Designing a small helical binder for a Fido domain protein

The target is a Fido domain-containing protein from Oscillatoriales, and the sequence used here may be just one domain of it. Its binding site is a largely helical surface, rich in leucine, isoleucine and phenylalanine, with adjoining loops and scattered polar side chains.

Target sequence: MAIFTTFLLTFNTFVDRLIALHHQHKQRNILPEIEAAWLHHRFTQIHPFQDGNGRLARCLASLIFIQAGWFPLAVTRDDRAVYIHASEQADRGDLSWLVKLFAKKALPTLLLYRL

The starting design is a 76-residue minibinder with four helices: MKKLYNIKSIEDMEKVFAGLEIDSPEHKQAFDEAAEFMAEIEGLSEDQQIVLIIAMKKLNGEPLTEEEKRVKNGLV

Folding the sequences together gives this model.
């Protein structure tokens, strides 16, 4: 089954826009947790696969953390309720809950580097 | 494919990246290996793994393989 032909067209546009926005975000000092949350949400809105969109979205968001020189982003089972709530709020146009969760996940990196 | 960093856990990734400078060749190699590891532990499909690798390579400024170019450009 050619299950991602439509996704690949949409994804190609998404990847090109991701790279362009990433450069703009660096120029404007947009925080990595904000960019990662935006990327996660935008990808889940596109919803290109039958299954695994959330898992891939988390991996894509984690790339933003790594690119910033941070520890990879990890959303654990303990985060599940907060993560679901944040995703629902993002769907309603309020990304702040997802940004807050991702900022919290950045804390171990920032504490490690601040002796 | 794990070449230099032997990443087997989230903790391994954290240790590896804590010691590397961003934009260094070492960081780029670790980034490649981390993307492969994340795809494995999340249980991404082969197609989803290719998507993740394309995104990583674009962030790192790395060239895509011919297969990756075909996937990125789609079958419209």
């Amino acid at each position: 089954m050619a299950i991602f032909t439509t996704f690949l067209l949409t994804f190609n546009t998404f990847v090109d826009r991701l790279i362009a926005l990433h450069h703009q975000h660096k120029q404007r000092n947009i925080l990595p947790e904000i960019e990662a949350a935006w990327l996660h949400h935008r990808f889940t809105q596109i919803h290109p696969f039958q299954d695994g969109n959330g898992r891939l979205a988390r991996c894509l968001a984690s790339l933003i953390f790594i690119q910033a020189g941070w520890f990879p982003l990890a959303v654990t089972r303990d985060d599940r309720a907060v993560y679901i709530h944040a995703s629902e709020q993002a769907d309603r146009g309020d990304l702040s809950w997802l940004v807050k969760l991702f900022a919290k996940k950045a804390l171990p990196t920032l504490l490690l580097y601040r002796l | 494919m794990k070449k230099l960093y032997n990443i087997k856990s989230i903790e391994d990734m954290e240790k590896v990246f804590a010691g590397l400078e961003i934009d260094s060749p070492e960081h780029k190699q670790a980034f490649d290996e981390a993307a492969e590891f994340m795809a494995e532990i999340e249980g991404l499909s082969e197609d989803q793994q290719i998507v993740l690798i394309i995104a990583m390579k674009k962030l790192n400024g790395e060239p895509l393989t011919e297969e990756e170019k075909r996937v990125k450009n789609g079958l419209v």

All structures and binding outcomes here are computed rather than measured. Each variant makes substitutions in the best binder so far, called the incumbent, and these carry forward only if the variant replaces it.

Q: Does changing isoleucine 10 to lysine and alanine 35 to valine improve binding?

A: Yes, an improvement is predicted, and this variant becomes the incumbent. In helix 1, Ile10 has no steady contact, whereas the longer lysine reaches target Ala74. Val35 in helix 2 only grazes target Leu63, as alanine does, and binder Phe17 gains contact with target Phe71. Either substitution could be responsible.

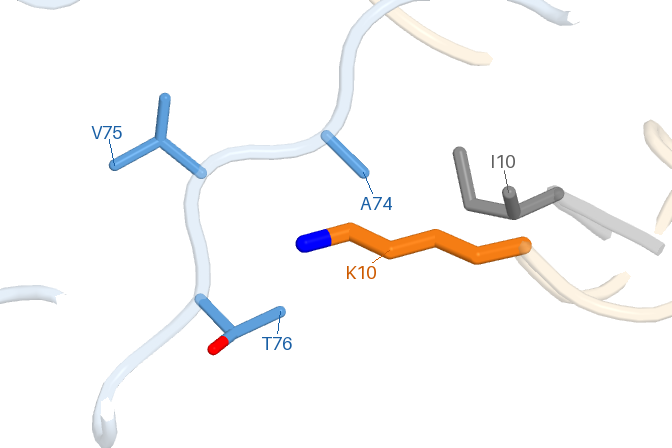
Isoleucine 10 to lysine, with the old side chain gray, the new one orange, and target Ala74, Val75 and Thr76 blue. Dashes in these pictures mark polar contacts in a single prediction; the discussion ignores those that don't recur across predictions.

Q: Do leucine 44 to isoleucine and leucine 52 to glutamine leave binding better or worse?

A: Worse, by prediction. Loop residue 44 keeps target Arg55 and Leu56 and adds Cys59. In helix 3, however, Leu52 nestles against target Leu56, Cys59, Leu60 and Leu63, while glutamine retains only Cys59. A polar amide probably suits this oily patch poorly.

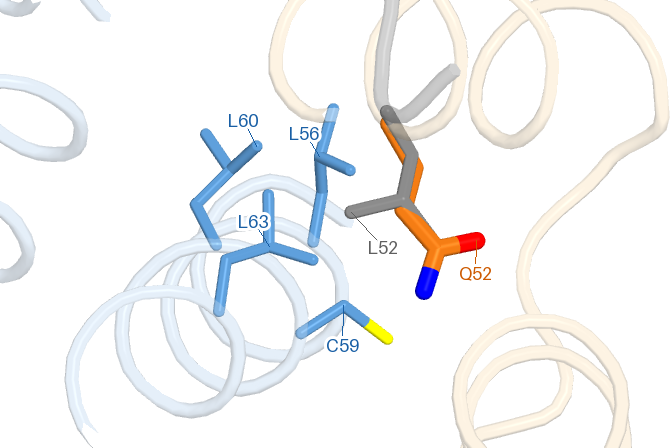
Leucine 52 to glutamine, beside target Leu56, Cys59, Leu60 and Leu63.

Q: Which binds more strongly, the incumbent or a variant with glutamate 42 to glutamine and leucine 52 to tyrosine?

A: The incumbent, by a wide predicted margin. Glu42 in helix 2 contacts target Arg55 and Cys59 and forms a salt bridge with Arg58; neutral glutamine holds none of these. The bulky Tyr52 keeps only target Cys59 and Leu63, and the binder shifts. Lost charge and poor fit may both contribute.

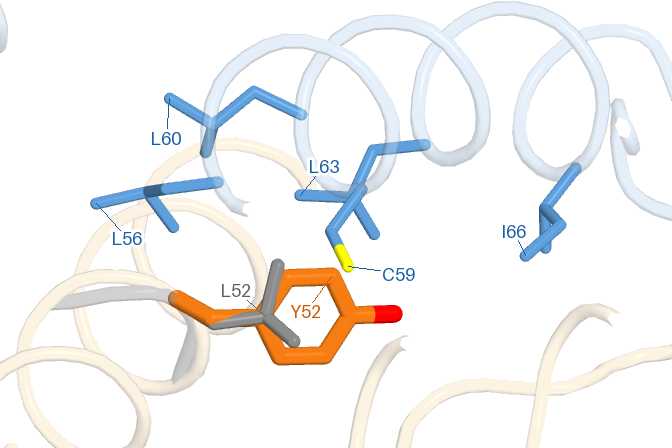
Leucine 52 to tyrosine, near target Leu56, Cys59, Leu60 and Leu63.

Q: Might a variant with leucine 44 to tyrosine and leucine 59 to isoleucine bind more poorly?

A: Yes, far poorer binding is expected. In the incumbent, Leu44 rests on target Arg55 and Leu56, and Leu59 in helix 3 meets target His22, Leu63 and Ile64. The variant cannot be placed reliably, so contacts cannot explain the loss.

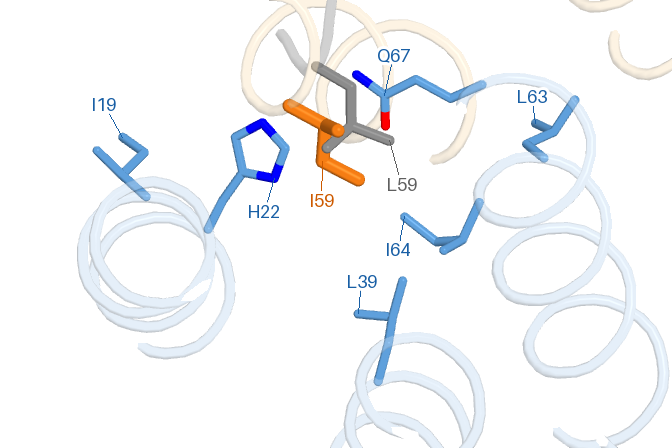
Leucine 59 to isoleucine, with target residues including His22, Leu63 and Ile64.

Q: Would adopting alanine 34 to serine and leucine 59 to asparagine improve the binder?

A: No, a large setback is predicted. Asn59 hydrogen-bonds to target His22 but gives up leucine's contacts with Leu63 and Ile64, suggesting that the bond cannot replace hydrophobic packing. Ser34 in helix 2 also loses alanine's faint contact with target Ile66.

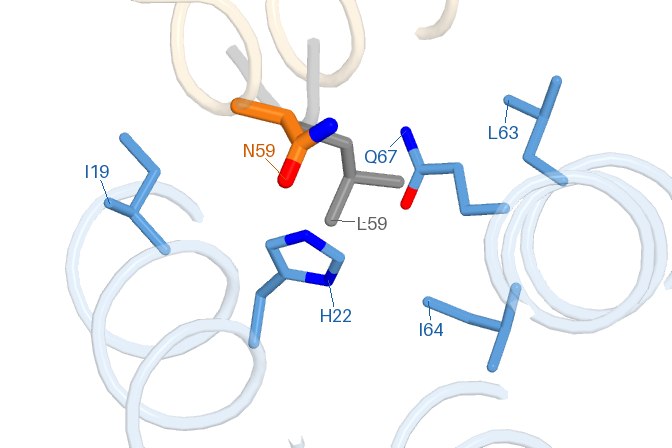
Leucine 59 to asparagine, near target His22, Leu63 and Ile64.

Q: How would phenylalanine 17 to tryptophan and aspartate 47 to serine change engagement with the target?

A: They greatly weaken modelled engagement. Trp17 in helix 1 keeps target Ile66, Phe71 and Pro72 and adds a hydrogen bond to the Trp70 backbone. Yet binder Lys10, Ala18 and Ile22 lose contacts, perhaps displaced by the larger ring. Position 47 in helix 3 merely brushes target Phe49 either way.

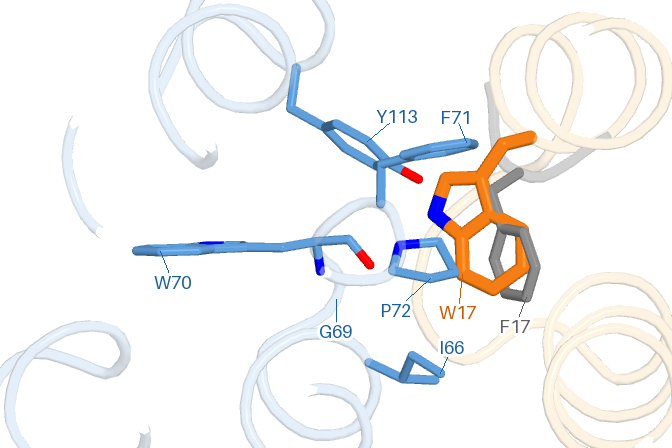
Phenylalanine 17 to tryptophan, beside target Ile66, Trp70, Phe71 and Pro72.

Q: Do glutamate 14 to arginine and alanine 18 to leucine represent an improvement?

A: No, predicted binding is about the same, so the incumbent stays. In helix 1, position 14 lies against target Phe71 with either charge, while Leu18 trades alanine's contact with target Phe71 for Leu112. This edge of the interface seems to tolerate both.

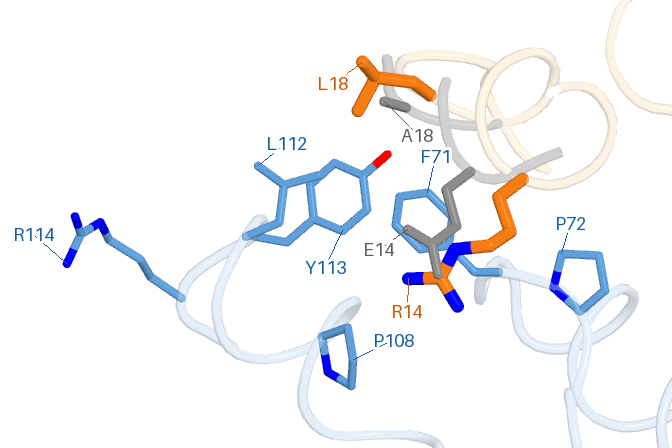
Glutamate 14 to arginine and alanine 18 to leucine, near target Phe71, Leu112 and Tyr113.

Q: Is binding better or worse with lysine 10 to asparagine and glutamate 42 to aspartate?

A: Far worse, as computed. Asn10 loses target Ala74. Asp42 keeps the backbone hydrogen bond to target Arg55 but loses glutamate's packing and its salt bridge to target Arg58. Since the charge at 42 is unchanged, reach may matter there.

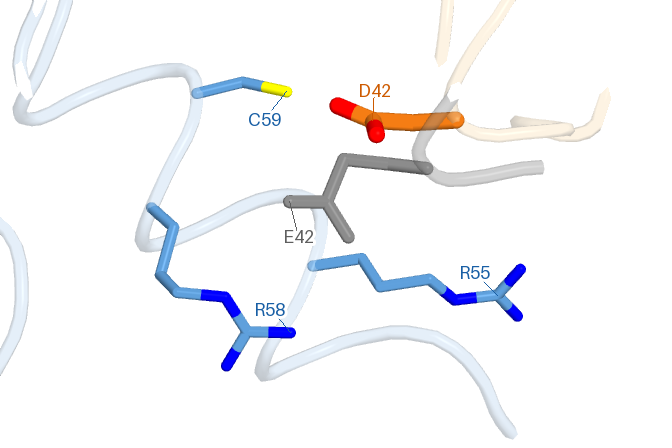
Glutamate 42 to aspartate, with target Arg55, Arg58 and Cys59.

Q: How does a variant with alanine 18 to glutamate and glycine 43 to glutamine rank against the incumbent?

A: The incumbent is predicted to bind much more strongly. Glu18 loses target Phe71. Gln43 still hydrogen-bonds to target Arg55, as glycine's backbone does, but the binder shifts and other helix 1 contacts disappear. Charge beside the aromatic ring may be unfavorable, or the loop may need glycine's flexibility.

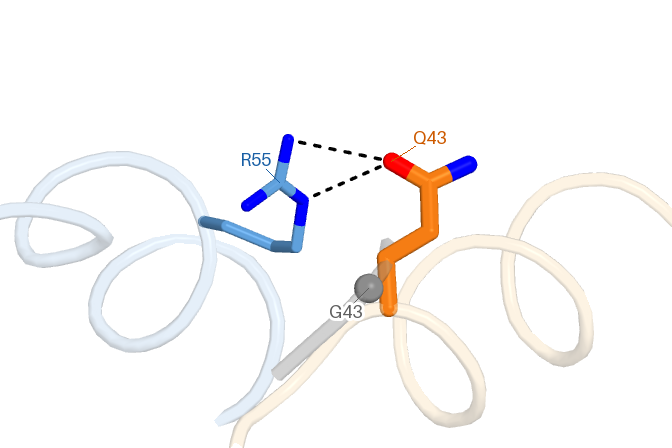
Glycine 43 to glutamine, beside target Arg55.

Q: Might phenylalanine 31 to glutamate and methionine 38 to asparagine give poorer binding?

A: Yes, much poorer binding is expected. In helix 2, Phe31 covers target Leu63 and Ile66, and Met38 meets target Ser62. Neither polar replacement holds a steady contact, and the binder repositions, suggesting that this face needs nonpolar bulk.

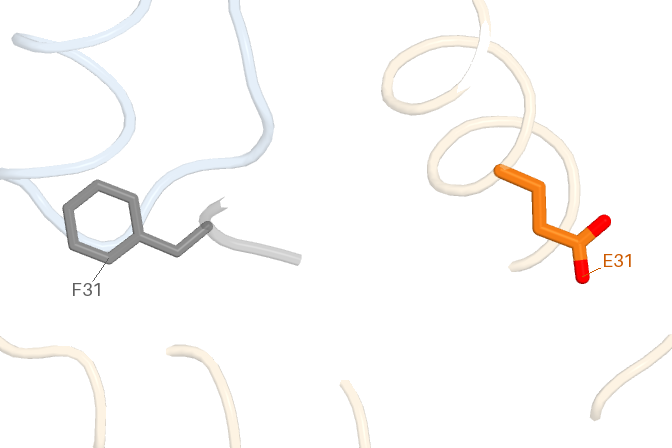
Phenylalanine 31 to glutamate, with the old binder overlaid on the new pose and no target residue close enough to draw.

Q: Would swapping in alanine 18 to lysine and glutamine 48 to lysine improve the binder?

A: No, the prediction is a major setback. Lys48 in helix 3 preserves glutamine's contacts with target Phe49, Leu56 and the Asp51 backbone, and adds Gly52. Lys18 loses target Phe71, while binder Phe17, Ile22 and His27 also shed contacts. That hints at trouble around position 18, without clearing Lys48.

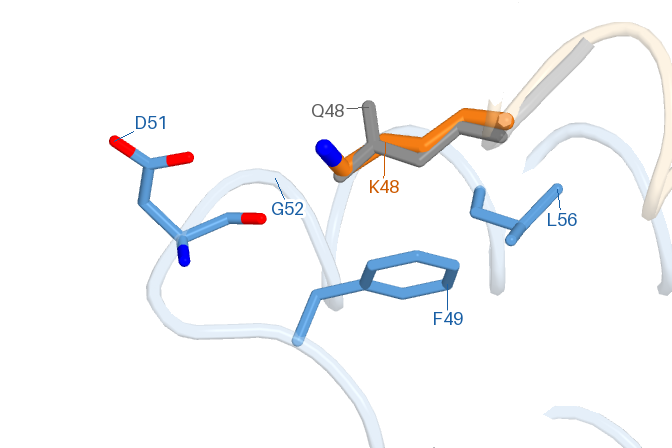
Glutamine 48 to lysine, with target Phe49, Asp51, Gly52 and Leu56.

Q: How would phenylalanine 17 to leucine and alanine 55 to isoleucine change engagement?

A: They strengthen predicted engagement, and both join the incumbent. Ala55 in helix 3 scarcely reaches target Leu18, Leu60 and Leu63; isoleucine settles against these and Phe11. Leu17 retains target Ile66 and Pro72 but releases Phe71. Filling a hydrophobic gap at 55 is a plausible cause, though neither substitution is tested alone.

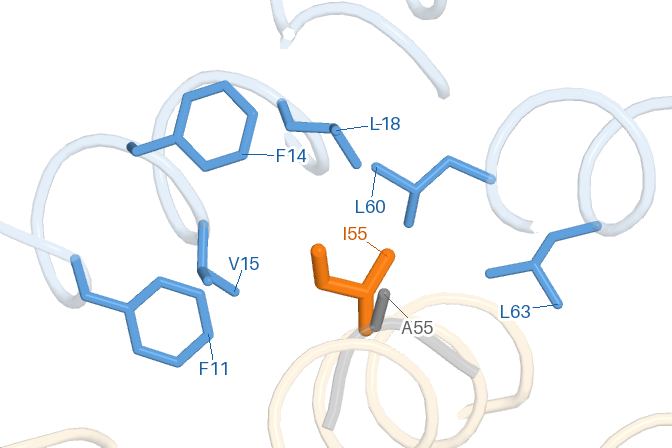
Alanine 55 to isoleucine, among target Phe11, Leu18, Leu60 and Leu63.

Q: Does changing glutamate 14 to arginine and asparagine 60 to tyrosine improve binding?

A: No, a large regression is predicted. Arg14 keeps target Phe71, but Tyr60 in helix 3 replaces asparagine's hydrogen bond to target Gln67 with simple packing. Because Arg14 appears in an earlier neutral variant, suspicion falls on the tyrosine.

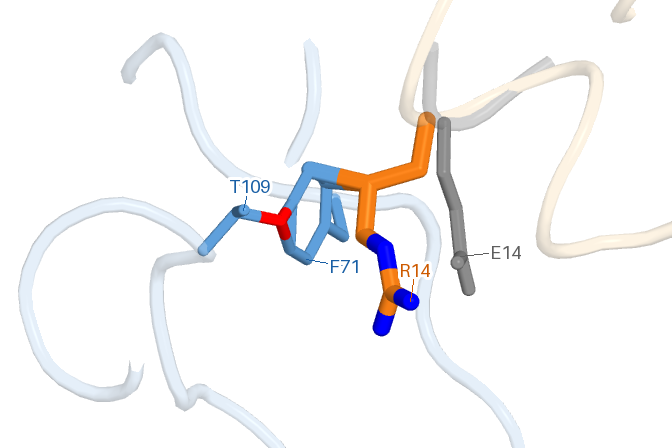
Glutamate 14 to arginine, near target Phe71 and Thr109.

Q: Do leucine 52 to isoleucine and lysine 58 to glutamate leave binding better or worse?

A: Much worse, by prediction. Ile52, branching closer to the backbone, keeps target Leu56, Cys59 and Leu60 but misses Leu63. Position 58 in helix 3 still touches target Val15 and Ile19, although its reversed charge could carry a separate cost.

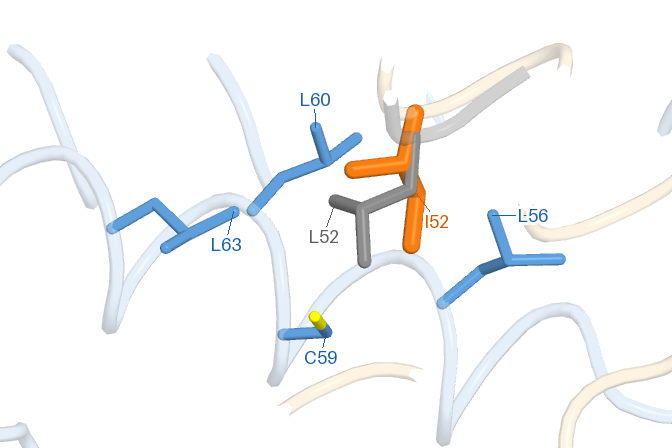
Leucine 52 to isoleucine, beside target Leu56, Cys59, Leu60 and Leu63.

Q: Which binds more strongly, the incumbent or a variant with alanine 18 to leucine and lysine 72 to arginine?

A: The incumbent is computed to be stronger. Lys72 in helix 4 hydrogen-bonds to target Asn12, lies against Val15 and forms a salt bridge with Asp16. Arginine only skims target Phe11 and Asn12, so its broader tip may fit poorly. Leu18 keeps target Phe71 and adds Tyr113.

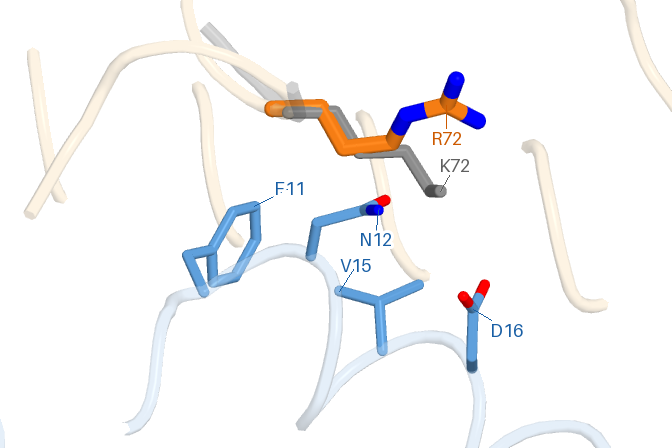
Lysine 72 to arginine, with target Phe11, Asn12, Val15 and Asp16.

Q: Might a variant with leucine 4 to isoleucine and glycine 74 to serine bind more poorly?

A: No, it is expected to bind better, and it becomes the incumbent. Neither loop position 4 nor position 74 in helix 4 steadily touches the target, before or after. Elsewhere, binder Val51 gains target Phe49, and binder Leu59 gains target Leu18 and a backbone hydrogen bond to Gln67, while other contacts lapse. The benefit may be indirect; the contacts do not clearly explain it.

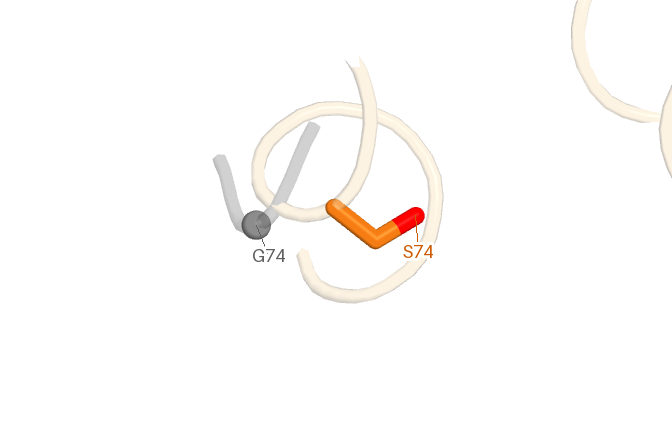
Glycine 74 to serine, with the old binder overlaid on the new pose and no target residue close enough to draw.

Q: Would adopting alanine 18 to leucine and valine 51 to threonine improve the binder?

A: No, a large setback is predicted. Val51 in helix 3 contacts target Phe11, Phe49 and Leu56; threonine keeps only Leu56 and picks up Phe7. Its hydroxyl probably suits these nonpolar surroundings poorly. Leu18, tolerated in an earlier pairing, loses target Tyr113 here and may contribute.

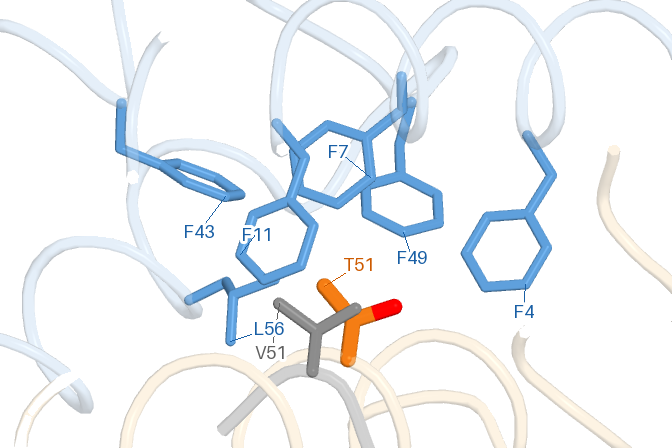
Valine 51 to threonine, near target Phe7, Phe11, Phe49 and Leu56.

The best design overall combines leucine 4 to isoleucine, isoleucine 10 to lysine, phenylalanine 17 to leucine, alanine 35 to valine, alanine 55 to isoleucine and glycine 74 to serine. It is predicted to bind far better than the start, with a confidently modelled interface.

Final sequence: MKKIYNIKSKEDMEKVLAGLEIDSPEHKQAFDEAVEFMAEIEGLSEDQQIVLIIIMKKLNGEPLTEEEKRVKNSLV

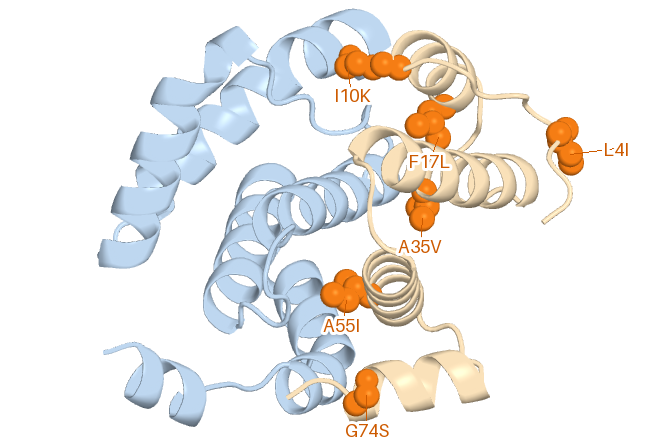
The final complex, with the target pale blue, the binder pale orange and side chains that differ from the start as orange spheres.

The predictions favor a closely fitted hydrophobic face on binder helix 3: Val51, Leu52, Ile55 and Leu59 against the target patch around Phe11, Leu18, Leu56, Leu60 and Leu63. Binder Phe31 and Met38 extend that face, while Leu17 and a nonpolar residue at 18 meet the target around Ile66, Phe71 and Pro72. Around this core, they favor keeping binder Glu42 and Gly43 by target Arg55, Gln48 by the target's Asp51 backbone, Asn60 by target Gln67, and Lys72 by target Asn12 and Asp16.

They disfavor polar residues in the core, charge at binder position 18, and larger aromatic rings at 17, 44, 52 or 60. Even conservative replacements at 42, 52, 59 and 72 occur in variants predicted to be weaker. Because substitutions come in pairs, each single-position preference remains an inference.